User: The target is a metallo-beta-lactamase domain-containing protein from an Acidobacteriota bacterium.

Target sequence: MPQKNLYFNGEAVQIFHQPATTDGNSIVFFRRSDVISTGDIFDPTEYPIIDLKSGGSLQGVLEGLNRLRQMAVPADHVEGGTMIVPGHGRICDTADLDVYQQMVTVVRDRLQDMINRGMTLDQVKAAKPTVDYDPIYGRDTGNWTTDMFIEAAYNSLSMKPGTRGSRGSK

Starting minibinder: QTEAEELFEEIAEALLQELREYYREQRSKGKGFDPEVTEFFHNILAQLEIFLYIYIEEEEEEEDHD

Backbone model:
């Protein structure tokens, strides 16, 4: 169930169930071709999608990115490394994946610190926790904006047991 | 059917290998990727993934029927 291995003539395909943007994401690894199809878990053109209603979470996205990082071989390796095909856009390698994973990790840490200090969602948005990444990943309009990402990530992190009070103290 | 599945798999593997070779050749030359080739590759992967999910779902339904 969490992992399915299929053997087709000339190709070994691994399919990993990896809750990330929803509870239904999958990673498809074409082992012989050394190609990974990441679906929506990795899209270097925008902040991660987090669909809380469908079981997505910021932690699930981080787990998915970590799994991708563990599966892939760097481009400077013999044979040119693993070809990482994101949900949209350009074909990537492990260096692209590392940059994205670092961004998500930094933003997660910033948001968690703000939550631990008792900041409300409005206070977090006003602090502009993603401003240094917005030129690369941010959007002001469309289906997945910077503010939508911040809100989903904040709510995802706030669902932990032992949530602090809502006052905005320092 | 089985023959159609085998043909689809053989074609998909050949295409994945050609796209992988194109990708590595472009990277070694420091060139960008042709947007039309990139979109073609995404379309091929999308079709393969649809087939894989259907194939898995059919196998699971057969296992669940007693």
């Amino acid at each position: 169930m969490p992992q399915k291995n299929l053997y087709f003539n000339g190709e070994a395909v691994q399919i990993f169930h990896q809750p990330a943007t929803t509870d239904g994401n999958s990673i498809v690894f074409f082992r012989r071709s050394d190609v990974i199809s990441t679906g929506d878990i990795f899209d270097p053109t925008e902040y991660p999608i987090i669909d809380l209603k469908s079981g997505g979470s910021l932690q699930g996205v981080l787990e998915g990115l970590n799994r991708l990082r563990q599966m892939a071989v760097p481009a400077d390796h013999v044979e040119g490394g693993t070809m990482i095909v994101p949900g949209h856009g350009r074909i990537c390698d492990t260096a692209d994946l590392d940059v994205y994973q670092q961004m998500v990790t930094v933003v997660r840490d910033r948001l968690q610190d703000m939550i631990n200090r008792g900041m409300t969602l409005d206070q977090v948005k006003a602090a502009k926790p993603t401003v240094d990444y917005d030129p690369i990943y941010g959007r002001d309009t469309g289906n997945w904006t910077t503010d939508m990402f911040i809100e989903a990530a904040y709510n995802s992190l706030s669902m932990k047991p032992g949530t602090r009070g809502s006052r905005g103290s320092k | 059917q089985t023959e159609a599945e085998e043909l689809f798999e053989e074609i998909a593997e050949a295409l994945l290998q050609e796209l992988r070779e194109y990708y590595r050749e472009q990277r070694s030359k420091g060139k960008g990727f042709d947007p039309e080739v990139t979109e073609f590759f995404h379309n091929i992967l999308a079709q393969l993934e649809i087939f894989l999910y259907i194939y898995i779902e059919e196998e699971e339904e057969e296992e669940d029927h007693d």

All structures and binding effects here are computed, and none of these binders has been made or tested.

What happens with binder mutations Q17M, R27F, H42S and E49L?

Reply: Predicted affinity decreases sharply, so the starting design remains the current lead. The variant has no reliable pose to inspect. It gives up R27's salt bridge to target D93 and the hydrogen bonds from H42 to target G89 and E49 to target S37, any of which might matter.

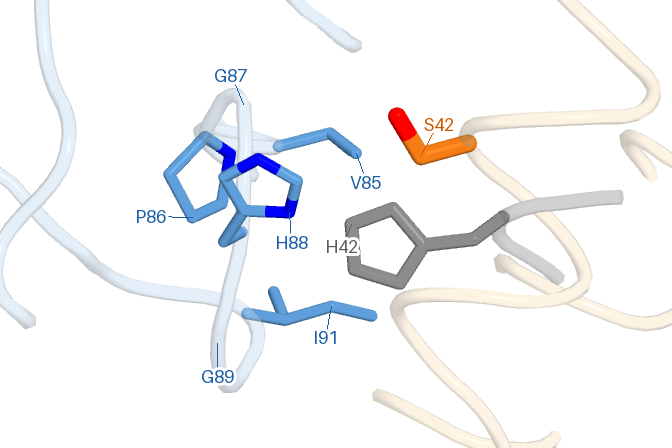
H42S near target V85, H88 and G89, with the old side chain gray, the new one orange and target residues blue. Each close-up shows one of several predicted models, with close polar atoms joined by dashes; the text follows the consensus of the predictions, so the two can differ.

User: What about L16I, F33S, T38I and F41Y?

Reply: This variant underperforms in silico and is dropped. Binder L16 originally rests against target F30 and S33, while the other three only graze target I91. The new pose is too uncertain to explain the loss.

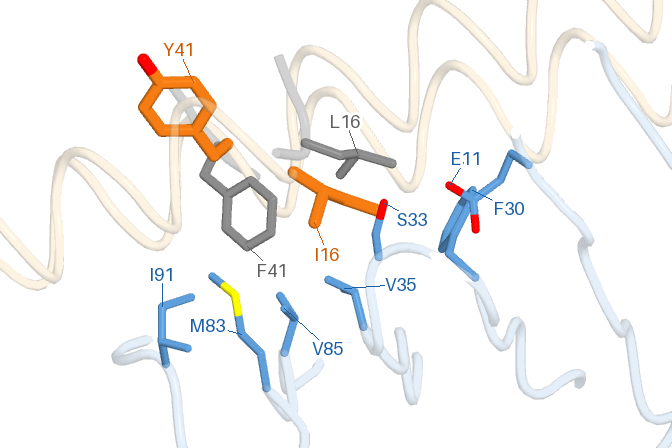
L16I and F41Y laid onto the earlier design's pose, near target F30, S33, M83 and I91.

User: And E13N, R20K, Y23W and H42R?

Reply: Predicted affinity increases, making this the current lead. In helix 1, N13 trades a salt bridge with target R32 for a hydrogen bond to the target S33 backbone. K20 adds a salt bridge to target D34 and bonds to the D34 and G81 backbone, while W23 keeps tyrosine's contacts with target M83 and I91. In helix 2, R42 bonds to the backbone of target P86, G87 and G89, where histidine bonded only to G89. Long, positive side chains plausibly suit these loops' carbonyls, though no mutation can be credited alone.

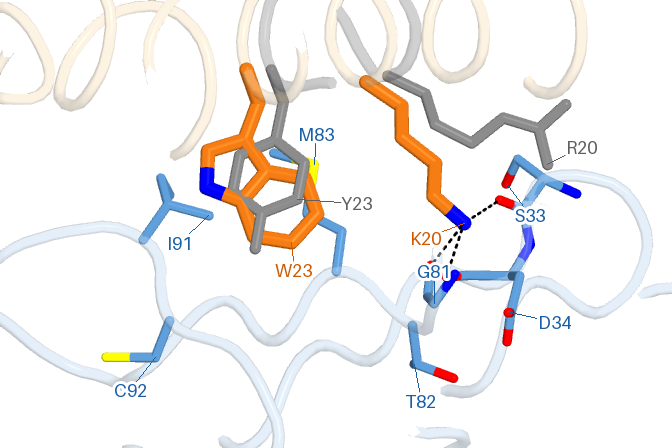
R20K and Y23W beside target D34, G81, M83 and I91.

User: How do L15I, G32E and Y53F fare?

Reply: They are computed to be favorable, and all three carry forward. E32, in the binder's loop, forms a salt bridge with target R90 that glycine cannot make. Without its hydroxyl, the ring at 53 extends its contacts from target I15 to M1, P2 and V28, a largely nonpolar patch. Binder position 15 makes no lasting contact either way.

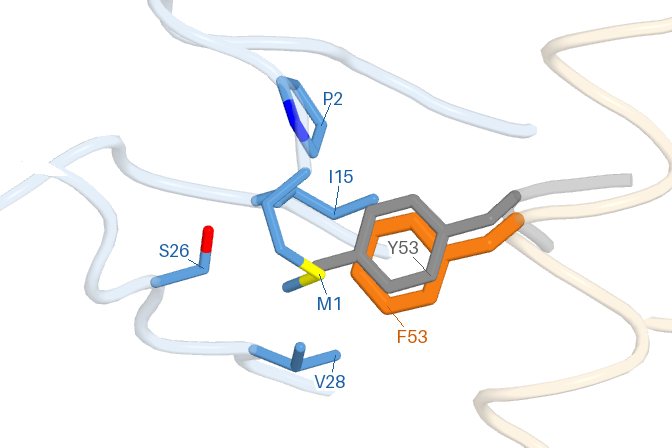
Y53F among target M1, P2, I15 and V28.

User: What do F8L and E60Q do?

Reply: They are expected to reduce affinity, so neither is kept. Binder L8 still meets target F8, but without an aromatic ring, and Q60 loses a faint contact with target L6. Binder N13 and Q17 also lose backbone hydrogen bonds, which may contribute.

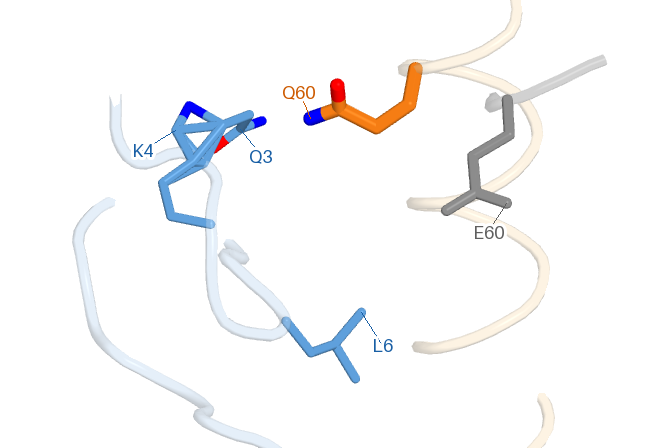
E60Q near target Q3, K4 and L6.

User: How about K20R, R42Q and Y55L?

Reply: The combination is computed to be unfavorable and is set aside. R20 adds a backbone bond to target E79 but lacks lysine's salt bridge with D34. Neutral Q42 keeps the bonds to target P86 and G89 while losing touch with G87, and L55 no longer reaches target F8. The lost charge pair and ring contact are both plausible causes.

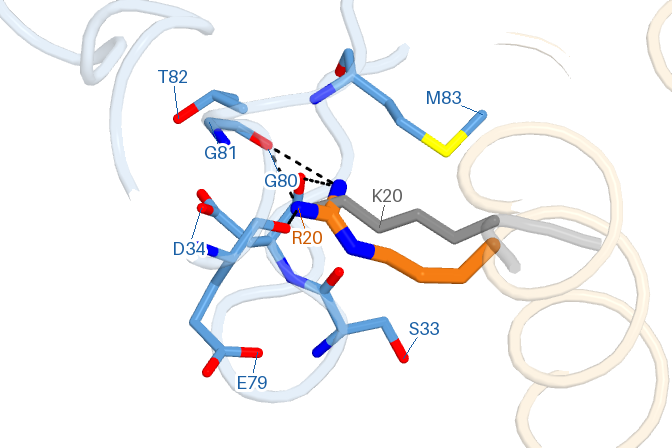
K20R beside target S33, D34, E79 and G81.

User: What comes of F33L and E49V?

Reply: This pair outperforms in silico and becomes the current lead. V49 gives up glutamate's hydrogen bond to target S37 and nestles against V28 and F30. A small nonpolar residue probably suits these hydrophobic strands better than a charge. Binder L33 loosens its contact with target I91, while binder A12 and L16 gain contacts with target F30 and V35, respectively.

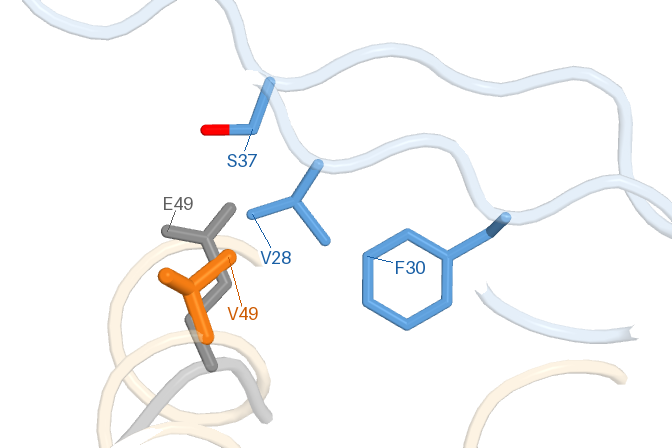
E49V next to target V28, F30 and S37.

User: And W23V, L33W and Y55L?

Reply: Predicted affinity decreases, and the current lead stands. Binder W23 spans target T82, M83, I91, C92 and D93, whereas valine reaches only M83. L55 again loses target F8, and binder K20 loses its bonds to target D34. W33's new contacts with target G89 and R90 apparently cannot compensate.

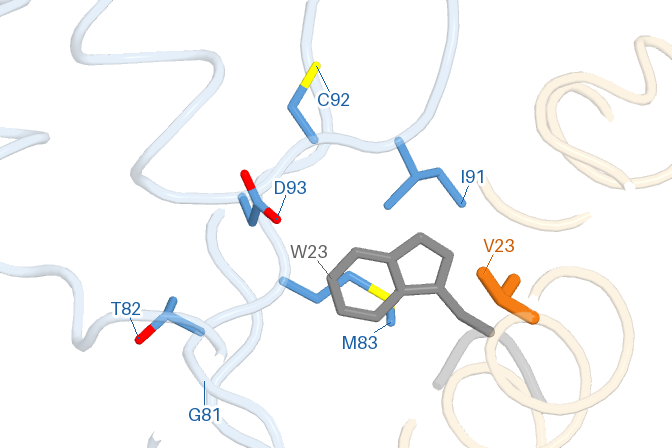
W23V near target T82, M83, I91, C92 and D93.

User: What is the effect of Q17K and T38A?

Reply: Predicted affinity is essentially unchanged, so they are not adopted. K17 lies against target S33 just as glutamine does. A38 sits against target I91, which threonine only brushes, with no evident net benefit.

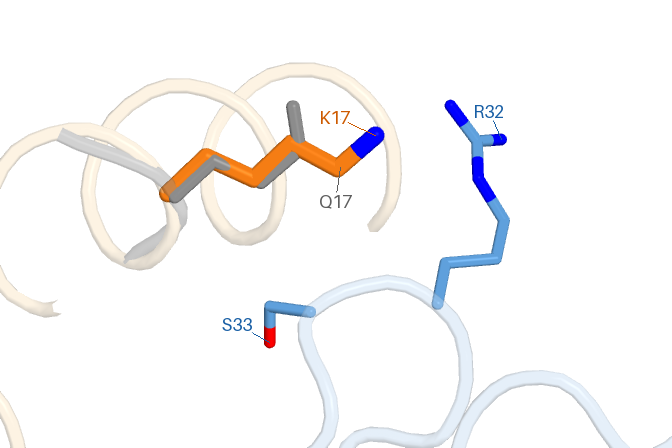
Q17K beside target R32 and S33.

User: What about E5Q, L16Q, R24Y and L52M?

Reply: These are expected to reduce affinity greatly and are discarded. Q5 loses the backbone bond to target N9, and polar Q16 stays beside target F30 but leaves V35. M52 gains target L6 but lets go of I15 and F30, and binder E9 loses its salt bridge to target R32. These losses seem to outweigh Y24's new backbone bond to target G81.

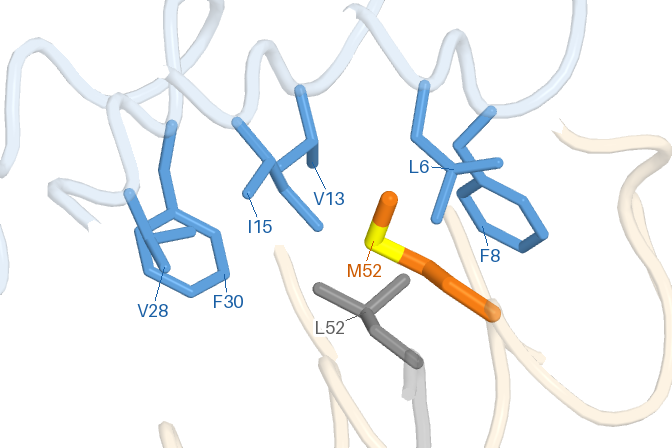
L52M among target L6, F8, V13, I15 and F30.

User: How do F8H, E9I, R24L and L45V compare?

Reply: They underperform the current lead in silico and are left behind. Binder H8 loses target F8, and I9 touches that ring instead of pairing with target R32. L45 fits among target F30, V35, S37 and V85, which the shorter valine scarcely reaches. New contacts from L24 to target G80 and E60 to target K4 appear insufficient to offset this.

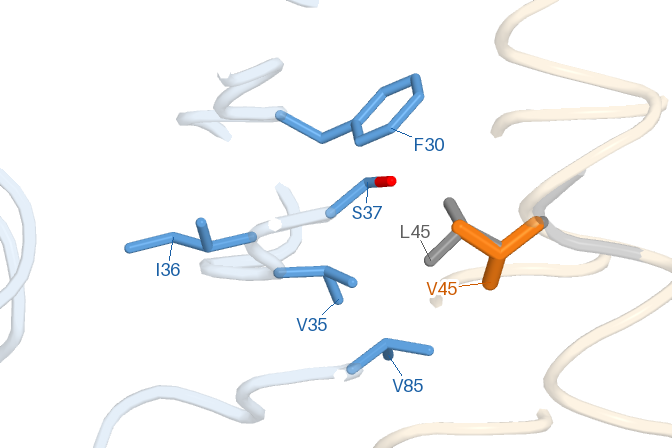
L45V facing target F30, V35, S37 and V85.

User: And E5L with E9I?

Reply: The pair is computed to be strongly unfavorable and is not kept. L5 loses glutamate's contacts with target F8 and N9. I9 cannot form a salt bridge with target R32, and binder E10 loses its bridge to R32 too. This suggests that the start of helix 1 relies on polar anchoring.

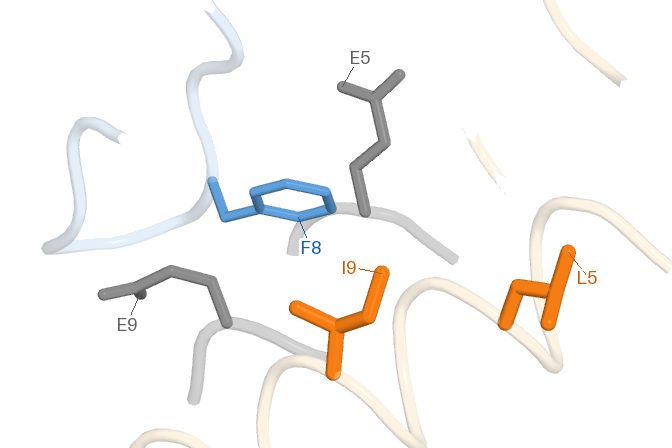
E9I and E5L near target F8, with the old binder laid onto the new pose.

User: What happens with T38A and I56V?

Reply: The variant performs about the same in silico, leaving the current lead in place. A38 again meets target I91, while the shorter V56 weakens the contact with target L6. Both positions seem tolerant of trimming.

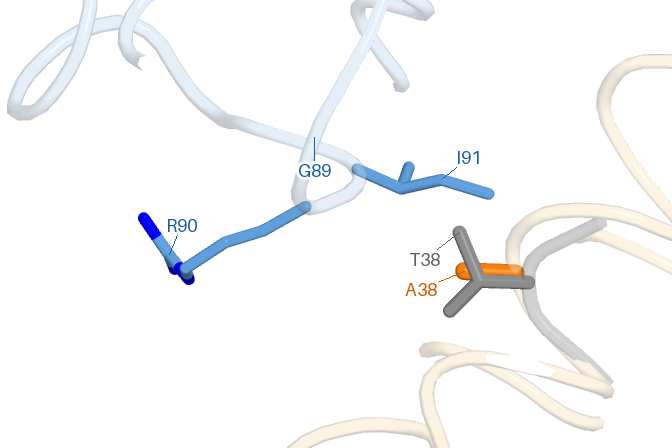
T38A beside target G89, R90 and I91.

User: How about E6R, E9H and W23F?

Reply: Predicted affinity falls steeply, so none carries forward. R6 only skims target F8, and H9 contacts that ring instead of target N9, A12 and R32. Both salt bridges to R32 disappear again. F23 keeps target M83 and I91 but covers less than tryptophan, so helix 1 probably weakens in two places.

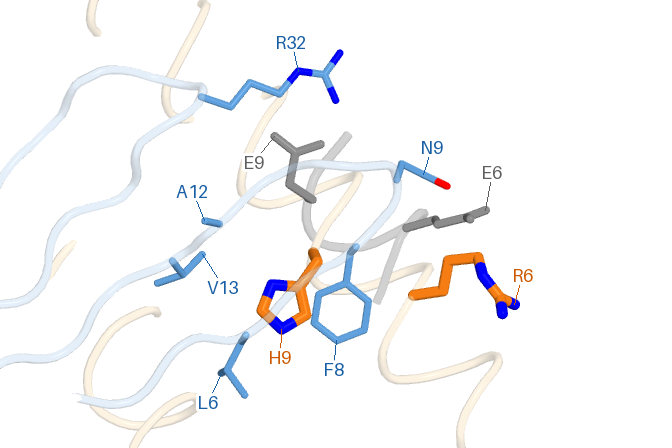
E9H and E6R near target F8, N9, A12 and R32.

User: What do L45A and I56V do?

Reply: They underperform by a wide margin in silico and are dropped. A45 retains only target F30, losing V35, S37 and V85, and V56 leaves target L6. Since I56V is tolerated alongside T38A, the gap left at 45 is the likelier cause.

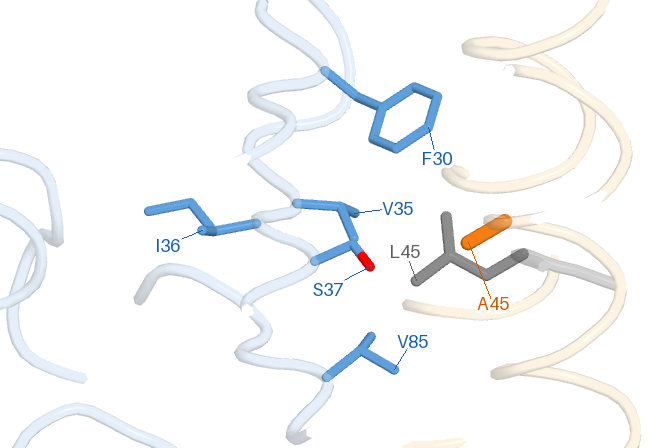
L45A facing target F30, V35, S37 and V85.

User: And L16S, K20R and V49W?

Reply: A large drop in affinity is predicted, and the current lead holds. S16 adds a hydrogen bond to target S33 but offers little nonpolar surface to F30 and V35. R20 again lacks the salt bridge to target D34. Bulky W49 leaves target F30 for I15 and S26, which may explain why the whole binder shifts.

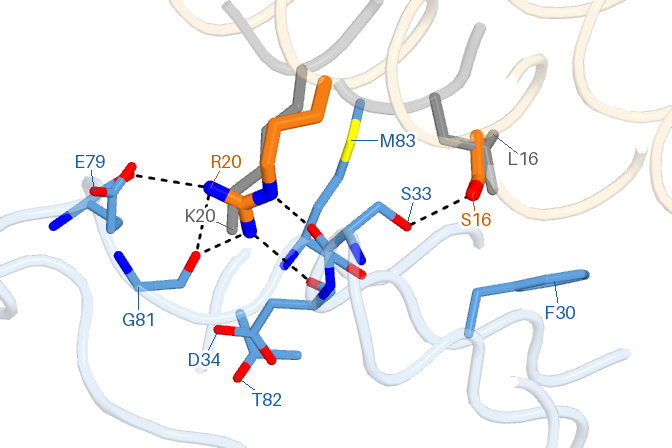
K20R and L16S near target F30, S33, D34 and G81.

User: Which design is best overall?

Reply: It carries E13N, L15I, R20K, Y23W, G32E, F33L, H42R, E49V and Y53F. Its interface is modelled confidently, and its predicted binding is far better than that of the start.

Final sequence: QTEAEELFEEIANAILQELKEYWREQRSKGKELDPEVTEFFRNILAQLVIFLFIYIEEEEEEEDHD

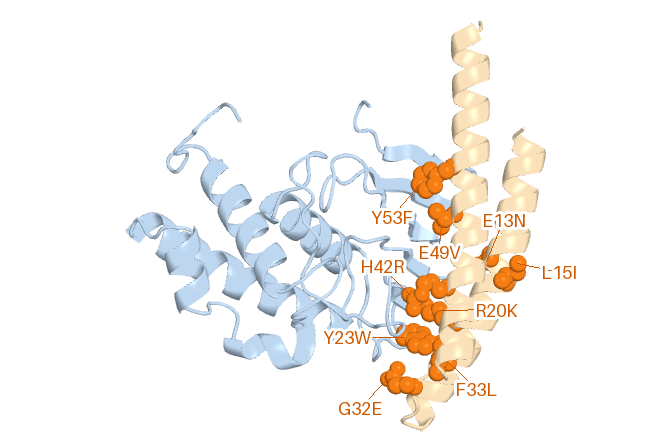
The final complex, with the target pale blue, the binder pale orange and side chains that differ from the start as orange spheres.

User: What does this target want from a binder?

Reply: The predictions favor a hydrophobic center with polar anchors around it, although the mutations come in groups, so individual roles are inferred. Binder L16, L45, V49, L52 and F53 cover the target's strands around I15, V28, F30, V35 and V85. Binder F8 and Y55 set rings against target F8, and W23 supplies a broad one across target M83 and I91.

In the loops, the predictions favor complementary charges: binder E9 and E10 with target R32, K20 with target D34, R27 with target D93, and E32 with target R90. Binder E5, N13, K20 and R42 also donate or accept hydrogen bonds with the target's backbone. Binder positions 17, 38 and 56 appear more forgiving.

The predictions argue against removing the acids at 5 and 9, shrinking 23 or 45, making 16 polar, or replacing the aromatic residues at 8 and 55. They also disfavor variants with arginine at 20 or a bulky side chain at 49.